User: The target is a glutathione S-transferase N-terminal domain-containing protein from Pseudomonadota, and the binder is a nanobody. What does the binder face?
Target sequence: MGTPCRILGKASSINVRKVLWTCEELDLSYQQEDWGSGFQSTHSPEFLALNPNAQVPVLIDDAGALWESNSICRYLANLHPGSGLLPIAPRARALVEQWMDWQGTQ
Starting binder sequence: QVQLQESGGGLVQPGGSLRLSCAASGTDFRYRSMGWYRQAPGKERELVASITFYGKLKYAESVEGRFTISRDNVKNTLYLQMNSLKPEDTAMYYCRDKQSDSWGQGTQVTVSS

The predicted pose of the binder on its target:
Amino acid sequence: MGTPCRILGKASSINVRKVLWTCEELDLSYQQEDWGSGFQSTHSPEFLALNPNAQVPVLIDDAGALWESNSICRYLANLHPGSGLLPIAPRARALVEQWMDWQGTQ
Amino acid sequence: QVQLQESGGGLVQPGGSLRLSCAASGTDFRYRSMGWYRQAPGKERELVASITFYGKLKYAESVEGRFTISRDNVKNTLYLQMNSLKPEDTAMYYCRDKQSDSWGQGTQVTVSS
């Protein structure tokens, strides 16, 4: 990317931290912007245009806005397949994804 | 709105020690990934050490074993313990909140041979 991707969401949110963790493990350039309770409202028109569910995190990069923390983490890992963060081999990948899916349904 | 203020720099003899501090405000420090960077005259700013909000540490090869980064989430303070200082460690040292790309004003460290 020519510019850092933007991560919209307050760092006190565990789902935002999951994305921040992924960025750190991949050595990505990013900027985190405070959105949510105590900061900019996720119910504003500009935020709803990015995520109609009014929830953080939202990733913004050259391809646009992406929401859902596990989807963001998978996307970032797939952009950097040599990282090992999301395995390519089907069984190894399934083992990682079962934990992501378990966390997302709690 | 993150505000960072470095302190603890000064003049020290080779082999000496200094501890740098960076006071943070305007953010929930517990959830910030932080770093120390330095810039010598005529050189580019370089990473010295970093600590993620989950505790993962990184050090520049030139300082590993001599410098220790740490944090105090109660005092909202980032530290850099610098031991066995060398003349090549002379630089302006900056604290950074990696997530907002906020920087302090810097504190000068001078190691005089």

Advisor: It faces a mixed, largely acidic surface. One target helix offers Arg17, Leu20, Trp21, Glu24 and Glu25, with Asp27 just beyond. A strand presents Tyr30, Gln31 and Gln32, and loops add Ala11, Ser12, Asp34 and Phe39. Numbering is sequential along each chain.

User: How does the starting binder sit there, and how firm is this picture?

Advisor: In CDR2, binder Phe53 and Tyr54 cover Trp21, while Lys56 and Lys58 pair with Glu25 and Asp27. In CDR1, Tyr31 lies against Ala11, Ser12 and Arg17. In CDR3, Lys98 forms a salt bridge with Glu24, and Gln99 lines up with the strand. Structures and outcomes alike are a prediction model's view of the interface, not laboratory results.

User: Take Arg32His in CDR1 with Gln99Asn and Ser100Asn in CDR3. Arg32 hydrogen-bonds to target Gln32; Gln99 packs on Tyr30 and bonds to Gln32 through side chain and backbone; Ser100 only grazes Gln32. What happens?

Advisor: The modelled interface improves, and this variant becomes the incumbent. His32 makes only light contact, but Asn99 hydrogen-bonds to both Tyr30 and Gln32 and keeps the backbone pairing. Binder Ser33 also gains a hydrogen bond to Glu24. Asparagine's short polar side chain probably suits this polar strand, though the three replacements are not separated.

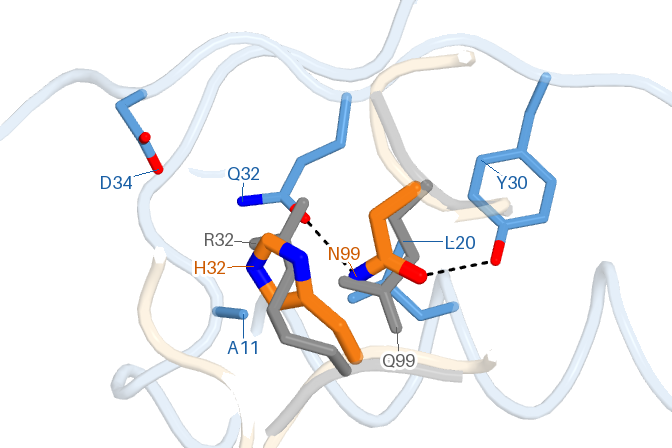
Gln99Asn and Arg32His near target Tyr30, Gln32 and Asp34, with the old side chains gray, the new ones orange and the target blue. Each close-up shows one of several predicted models, with close polar atoms joined by dashes; a bond that most other predictions lack is treated as absent in the text.

User: Now Asp28Tyr in CDR1, Tyr54Thr in CDR2 and Lys98Asn in CDR3. Asp28 brushes Ser12, Tyr54 packs on Trp21 and Glu24 and hydrogen-bonds to Glu25, and Lys98 pairs with Glu24.

Advisor: This variant scores far below the incumbent, which stays. The model finds no dependable placement for it, so there are no new contacts to read. One likely factor is that Asn98 has no positive charge to offer Glu24, but the replacements came together.

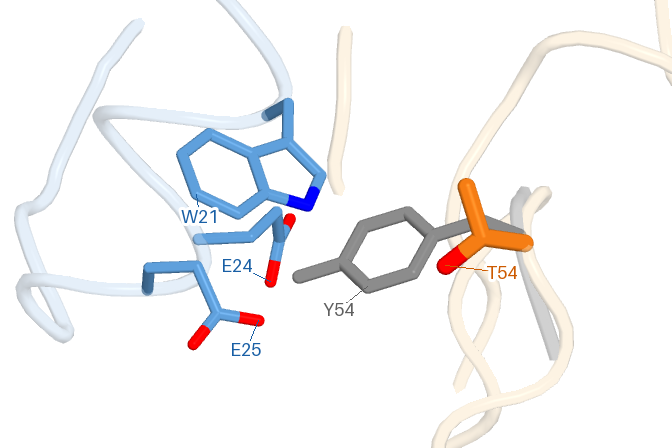
Tyr54Thr laid onto the earlier design's pose, near target Trp21, Glu24 and Glu25.

User: Consider Arg30Glu in CDR1 and Asp101Asn in CDR3. Arg30 has no lasting contact with the target, and Asp101 just touches Gln31.

Advisor: Here the modelled interface improves again, and both replacements are carried forward. Glu30 still has no steady contact. Asn101 hydrogen-bonds to the backbone of Tyr30 and to Gln31, perhaps because a neutral amide fits this polar strand better than a negative charge.

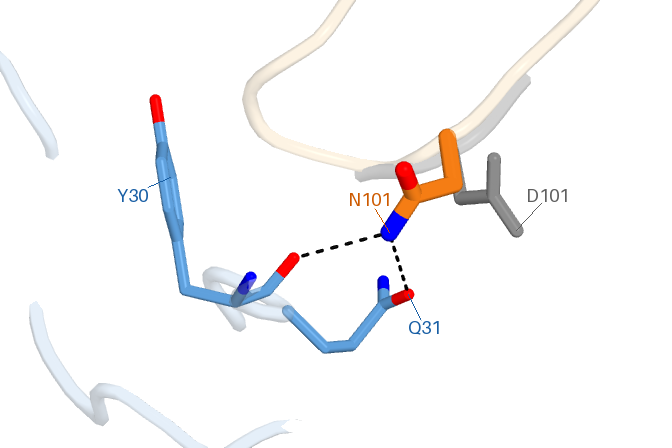
Asp101Asn beside target Tyr30 and Gln31.

User: What about Thr52Leu and Tyr54His in CDR2, with Lys98Asp in CDR3? Thr52 packs on Glu24, and the roles of Tyr54 and Lys98 are unchanged.

Advisor: The score drops far below the incumbent's, so nothing is kept. His54 holds on to Trp21 alone, while Leu52 and Asp98 have no steady contact. The salt bridges of Lys56 and Lys58 vanish too, and Phe53 leaves Arg17. Asp28 gains hydrogen bonds to Ser12 but lies near the like-charged Asp34. A negative Asp98 facing Glu24 probably contributes.

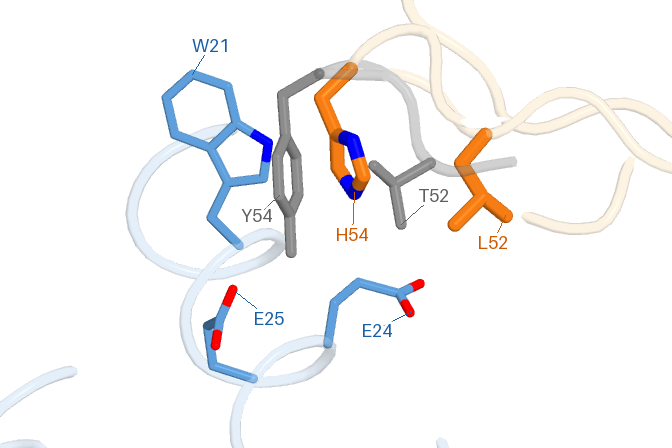
Tyr54His and Thr52Leu near target Trp21, Glu24 and Glu25.

User: Then Tyr54Lys and Lys58Ala, both in CDR2. Lys58 pairs with target Asp27, and Tyr54 spans Trp21, Glu24 and Glu25.

Advisor: Far below the incumbent once more, and the incumbent stands. Lys54 packs only on Trp21, and Ala58 touches nothing steadily. The contacts of Thr52 and Lys98 with Glu24, and of Lys56 with Glu25, also disappear. Alanine cannot replace the charge that met Asp27, which may be part of the loss.

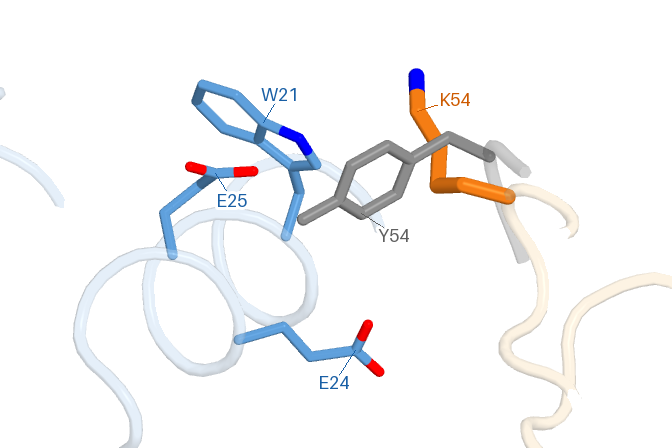
Tyr54Lys near target Trp21, Glu24 and Glu25.

User: Suppose Tyr31Thr in CDR1 joins Phe53Arg and Tyr54Asn in CDR2. Tyr31 packs on Ala11, Ser12 and Arg17; Phe53 packs on Arg17, Leu20 and Trp21.

Advisor: The modelled interface deteriorates badly, leaving the incumbent in place. No reliable pose emerges. Arg53 would bring a positive charge towards target Arg17, a plausible source of repulsion, but three contact residues changed at once.

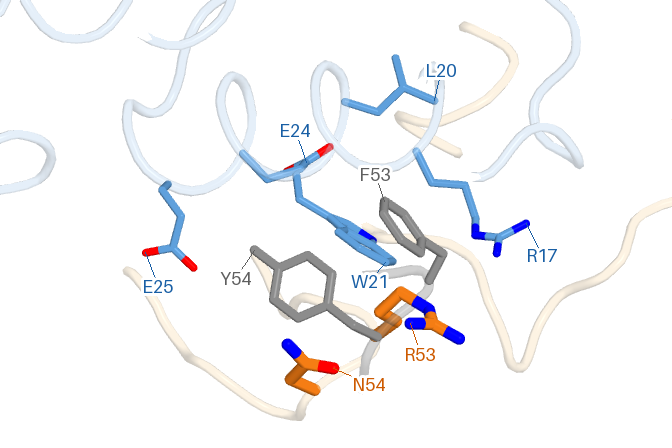
Phe53Arg and Tyr54Asn near target Arg17, Leu20, Trp21, Glu24 and Glu25.

User: And Tyr31His with Tyr54Leu, at the same CDR1 and CDR2 positions?

Advisor: This variant scores below the incumbent and is dropped, though the fall is not among the large ones. His31 keeps all three of Tyr31's neighbours. Leu54 stays on Trp21 but loses Glu24 and the hydrogen bond to Glu25, as might be expected of a side chain with no polar group.

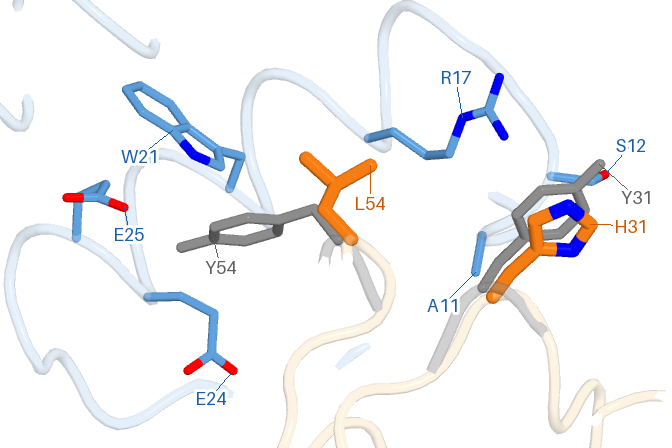
Tyr31His and Tyr54Leu near target Ala11, Ser12, Arg17, Trp21, Glu24 and Glu25.

User: Try Asp28Pro in CDR1 and Asn100His in CDR3. Asp28 lightly touches Ser12 and Phe39, and Asn100 hydrogen-bonds to Gln31 through its own backbone.

Advisor: The score is level with the incumbent's, so the incumbent stays. Pro28 has no steady contact. His100 keeps the backbone bond, packs on Gln32 and hydrogen-bonds to Asp34. The contacts do not show why these additions bring no predicted gain; the loss at position 28 may offset them.

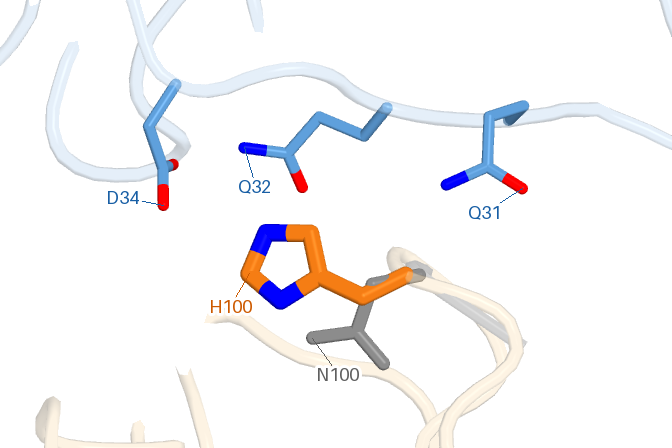
Asn100His near target Gln31, Gln32 and Asp34.

User: Next come Thr52Arg and Tyr54Val in CDR2 with Asn99Thr in CDR3. Thr52 packs on Glu24, Tyr54 has its usual contacts, and Asn99 is bonded to Tyr30 and Gln32.

Advisor: A steep drop: the variant lands far below the incumbent, which is retained. The model does not settle on a pose. Valine cannot supply Tyr54's hydrogen bond to Glu25, one possible factor among three replacements.

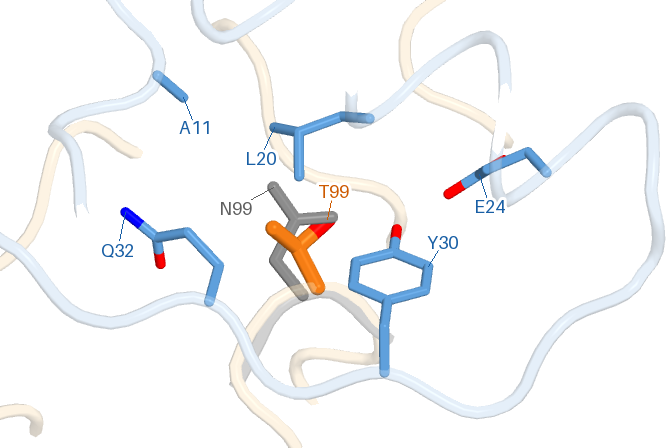
Asn99Thr near target Ala11, Leu20, Glu24, Tyr30 and Gln32.

User: How about Phe53Ile and Tyr54Asn, side by side in CDR2? Phe53 covers Arg17, Leu20 and Trp21.

Advisor: The modelled interface deteriorates, and neither replacement is kept. Interestingly, Asn54 retains Tyr54's contacts and adds a hydrogen bond to the backbone of Trp21, while Asp28 gains bonds to Ser12. Ile53, however, reaches only Leu20. Losing the aromatic ring beside Trp21 probably matters, though the pair is not separated.

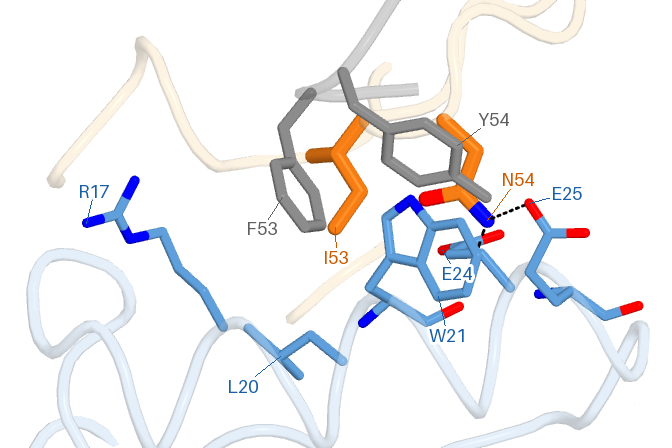
Tyr54Asn and Phe53Ile near target Arg17, Leu20, Trp21, Glu24 and Glu25.

User: Now His32Arg in CDR1 and Tyr54Phe in CDR2. His32 only skims Ala11 and Gln32.

Advisor: It scores below the incumbent, so His32 and Tyr54 remain. Arg32 forms a salt bridge with Asp34, yet that does not rescue the variant. Phe54 still packs on Trp21 and Glu24 but lacks the hydroxyl and loses the hydrogen bond to Glu25, which may explain the fall.

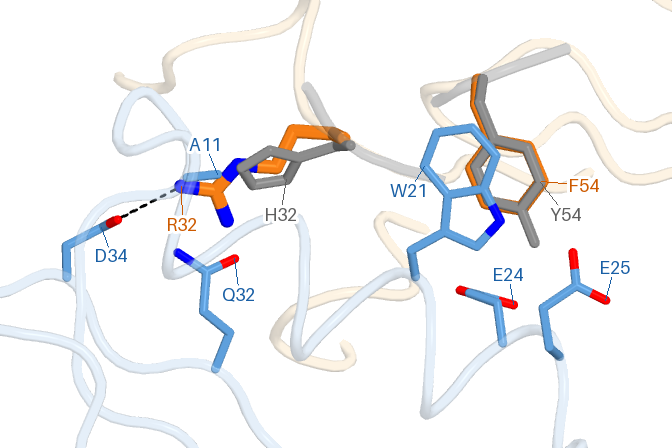
Tyr54Phe and His32Arg near target Ala11, Trp21, Glu24, Glu25, Gln32 and Asp34.

User: Ser33Arg in CDR1 and Asn99Ser in CDR3? Ser33 lightly touches Glu24 and Tyr30, and Asn99 holds the strand at Tyr30 and Gln32.

Advisor: Well below the incumbent, by a large margin, and not adopted. The predicted placement is again unreliable. Arginine is far bulkier than serine and may not fit, but with no trustworthy contacts the cause stays open.

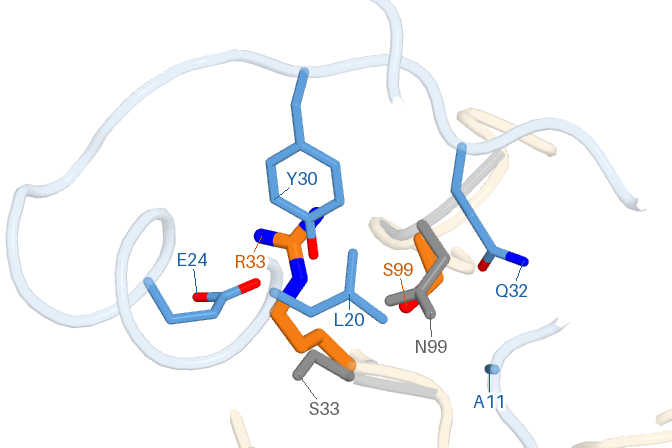
Asn99Ser and Ser33Arg laid onto the earlier design's pose, near target Ala11, Leu20, Glu24, Tyr30 and Gln32.

User: What of Phe53Asp with Tyr54Met in CDR2?

Advisor: The modelled interface deteriorates, and the incumbent holds. Asp53 forms a salt bridge with Arg17 and hydrogen-bonds to Trp21, and Lys58 gains a bond to the backbone of Glu24. Met54 packs only on Trp21. The new polar contacts probably do not repay the lost aromatic cover.

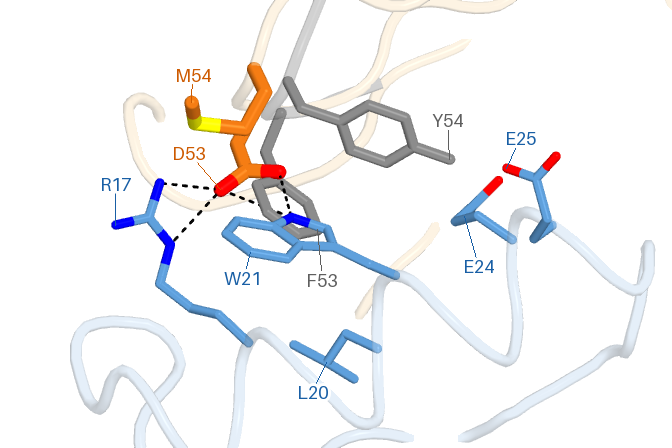
Phe53Asp and Tyr54Met near target Arg17, Leu20, Trp21, Glu24 and Glu25.

User: Then Asp28Glu in CDR1 and Lys98Arg in CDR3. Asp28 brushes Ser12 and Phe39; Lys98 pairs with Glu24.

Advisor: This variant scores above the incumbent and takes its place. Glu28 hydrogen-bonds to Ser12 and to the backbone of Ala11 and Ser12, and packs on Ser12 and Phe39, despite lying near like-charged Asp34. Arg98 keeps the salt bridge, and Ser33 now packs on Glu24. Glutamate's extra length probably helps it reach the loop, though Arg98 may share the credit.

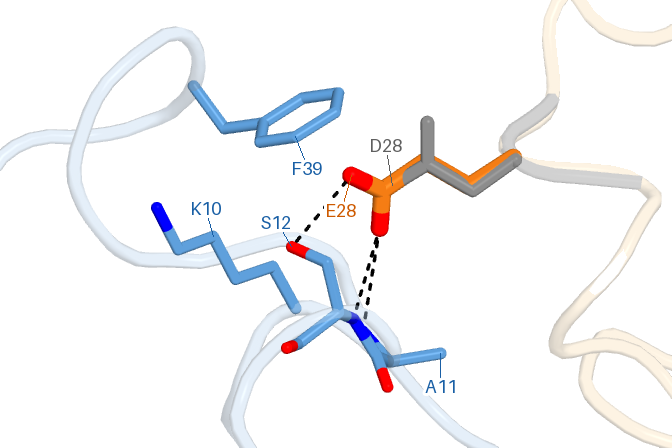
Asp28Glu near target Lys10, Ala11, Ser12 and Phe39.

User: From there, Ser33Thr in CDR1 and Tyr54Gln in CDR2. Ser33 packs on Glu24, and Tyr54 packs on Trp21, Glu24 and Glu25 and hydrogen-bonds to Glu25.

Advisor: The outcome falls far below the incumbent, and both are rejected. Thr33 and Gln54 keep only faint contact with Glu24 and Trp21 respectively. Arg98 gains contacts with Leu28 and Tyr30, but Thr52 loses Glu24 and Asn99 no longer packs on Tyr30. Glutamine has no aromatic ring to set against Trp21, a likely weakness.

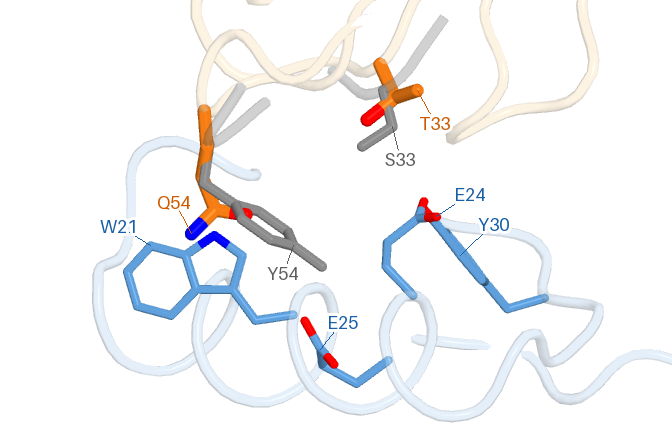
Tyr54Gln and Ser33Thr near target Trp21, Glu24, Glu25 and Tyr30.

User: And Arg98Trp with Asn100Ser, both in CDR3? Arg98 pairs with Glu24, and Asn100's backbone bonds to Gln31.

Advisor: The modelled interface deteriorates sharply, so the incumbent is unchanged. Trp98 makes slight contact with Glu24 and Tyr30, while Ser100 keeps the backbone bond. Ser33 and Phe53 shift towards new contacts with Glu24, and Thr52 loses its own. Tryptophan carries no charge to pair with Glu24, the likeliest reason.

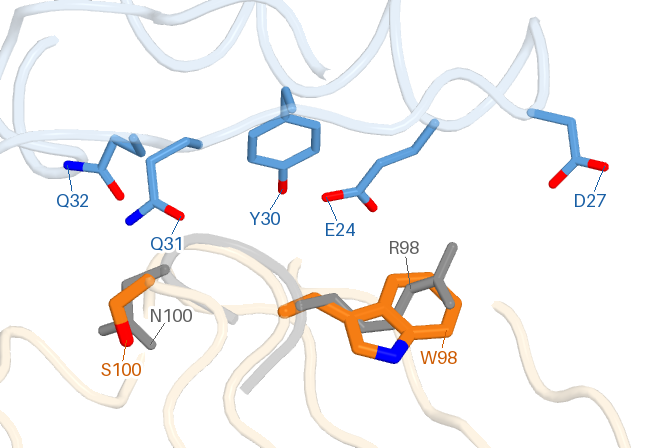
Arg98Trp and Asn100Ser near target Glu24, Asp27, Tyr30, Gln31 and Gln32.

User: Which design stands at the end?

Advisor: The one carrying Asp28Glu, Arg30Glu, Arg32His, Lys98Arg, Gln99Asn, Ser100Asn and Asp101Asn. It scores far above the starting binder, with a confident predicted interface.
Best design sequence: QVQLQESGGGLVQPGGSLRLSCAASGTEFEYHSMGWYRQAPGKERELVASITFYGKLKYAESVEGRFTISRDNVKNTLYLQMNSLKPEDTAMYYCRDRNNNSWGQGTQVTVSS

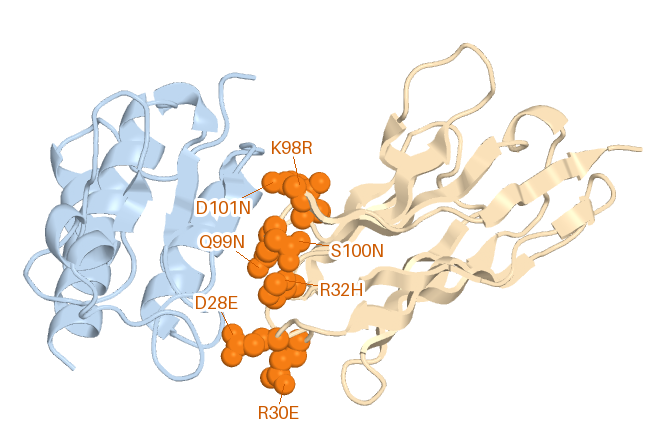
The whole complex, with the target pale blue, the binder pale orange and the side chains that differ from the start as orange spheres.

User: What does this target want from a binder?

Advisor: The predictions favor an aromatic CDR2 tip flanked by positive charges. Tyr54 looks best left alone: it combines a ring for Trp21 with a hydrogen bond to Glu25, and every replacement tried there sits in a variant that scores below, though always with a partner. Phe53 also favors staying aromatic; arginine, isoleucine and aspartate all appear in losing variants. Lys56 and Lys58 suit Glu25 and Asp27, though Lys56 is never varied and Lys58 only once, in company.

Position 98 favors a positive side chain for Glu24, with arginine the current choice; asparagine, aspartate and tryptophan all accompany large falls. Along the strand, small polar asparagines at 99 and 101 look favorable, while position 100 contributes mainly through its backbone. In CDR1, Glu28 appears to suit the Ser12 loop, Tyr31 covers Ala11, Ser12 and Arg17, and Ser33 is best kept small.

What to avoid, on these predictions, is negative or neutral chemistry facing Glu24, positive charge near Arg17, and trading the aromatic cover of Trp21 for isolated polar contacts. Most replacements were tested together, so these are leanings, and whether any design really binds remains unknown.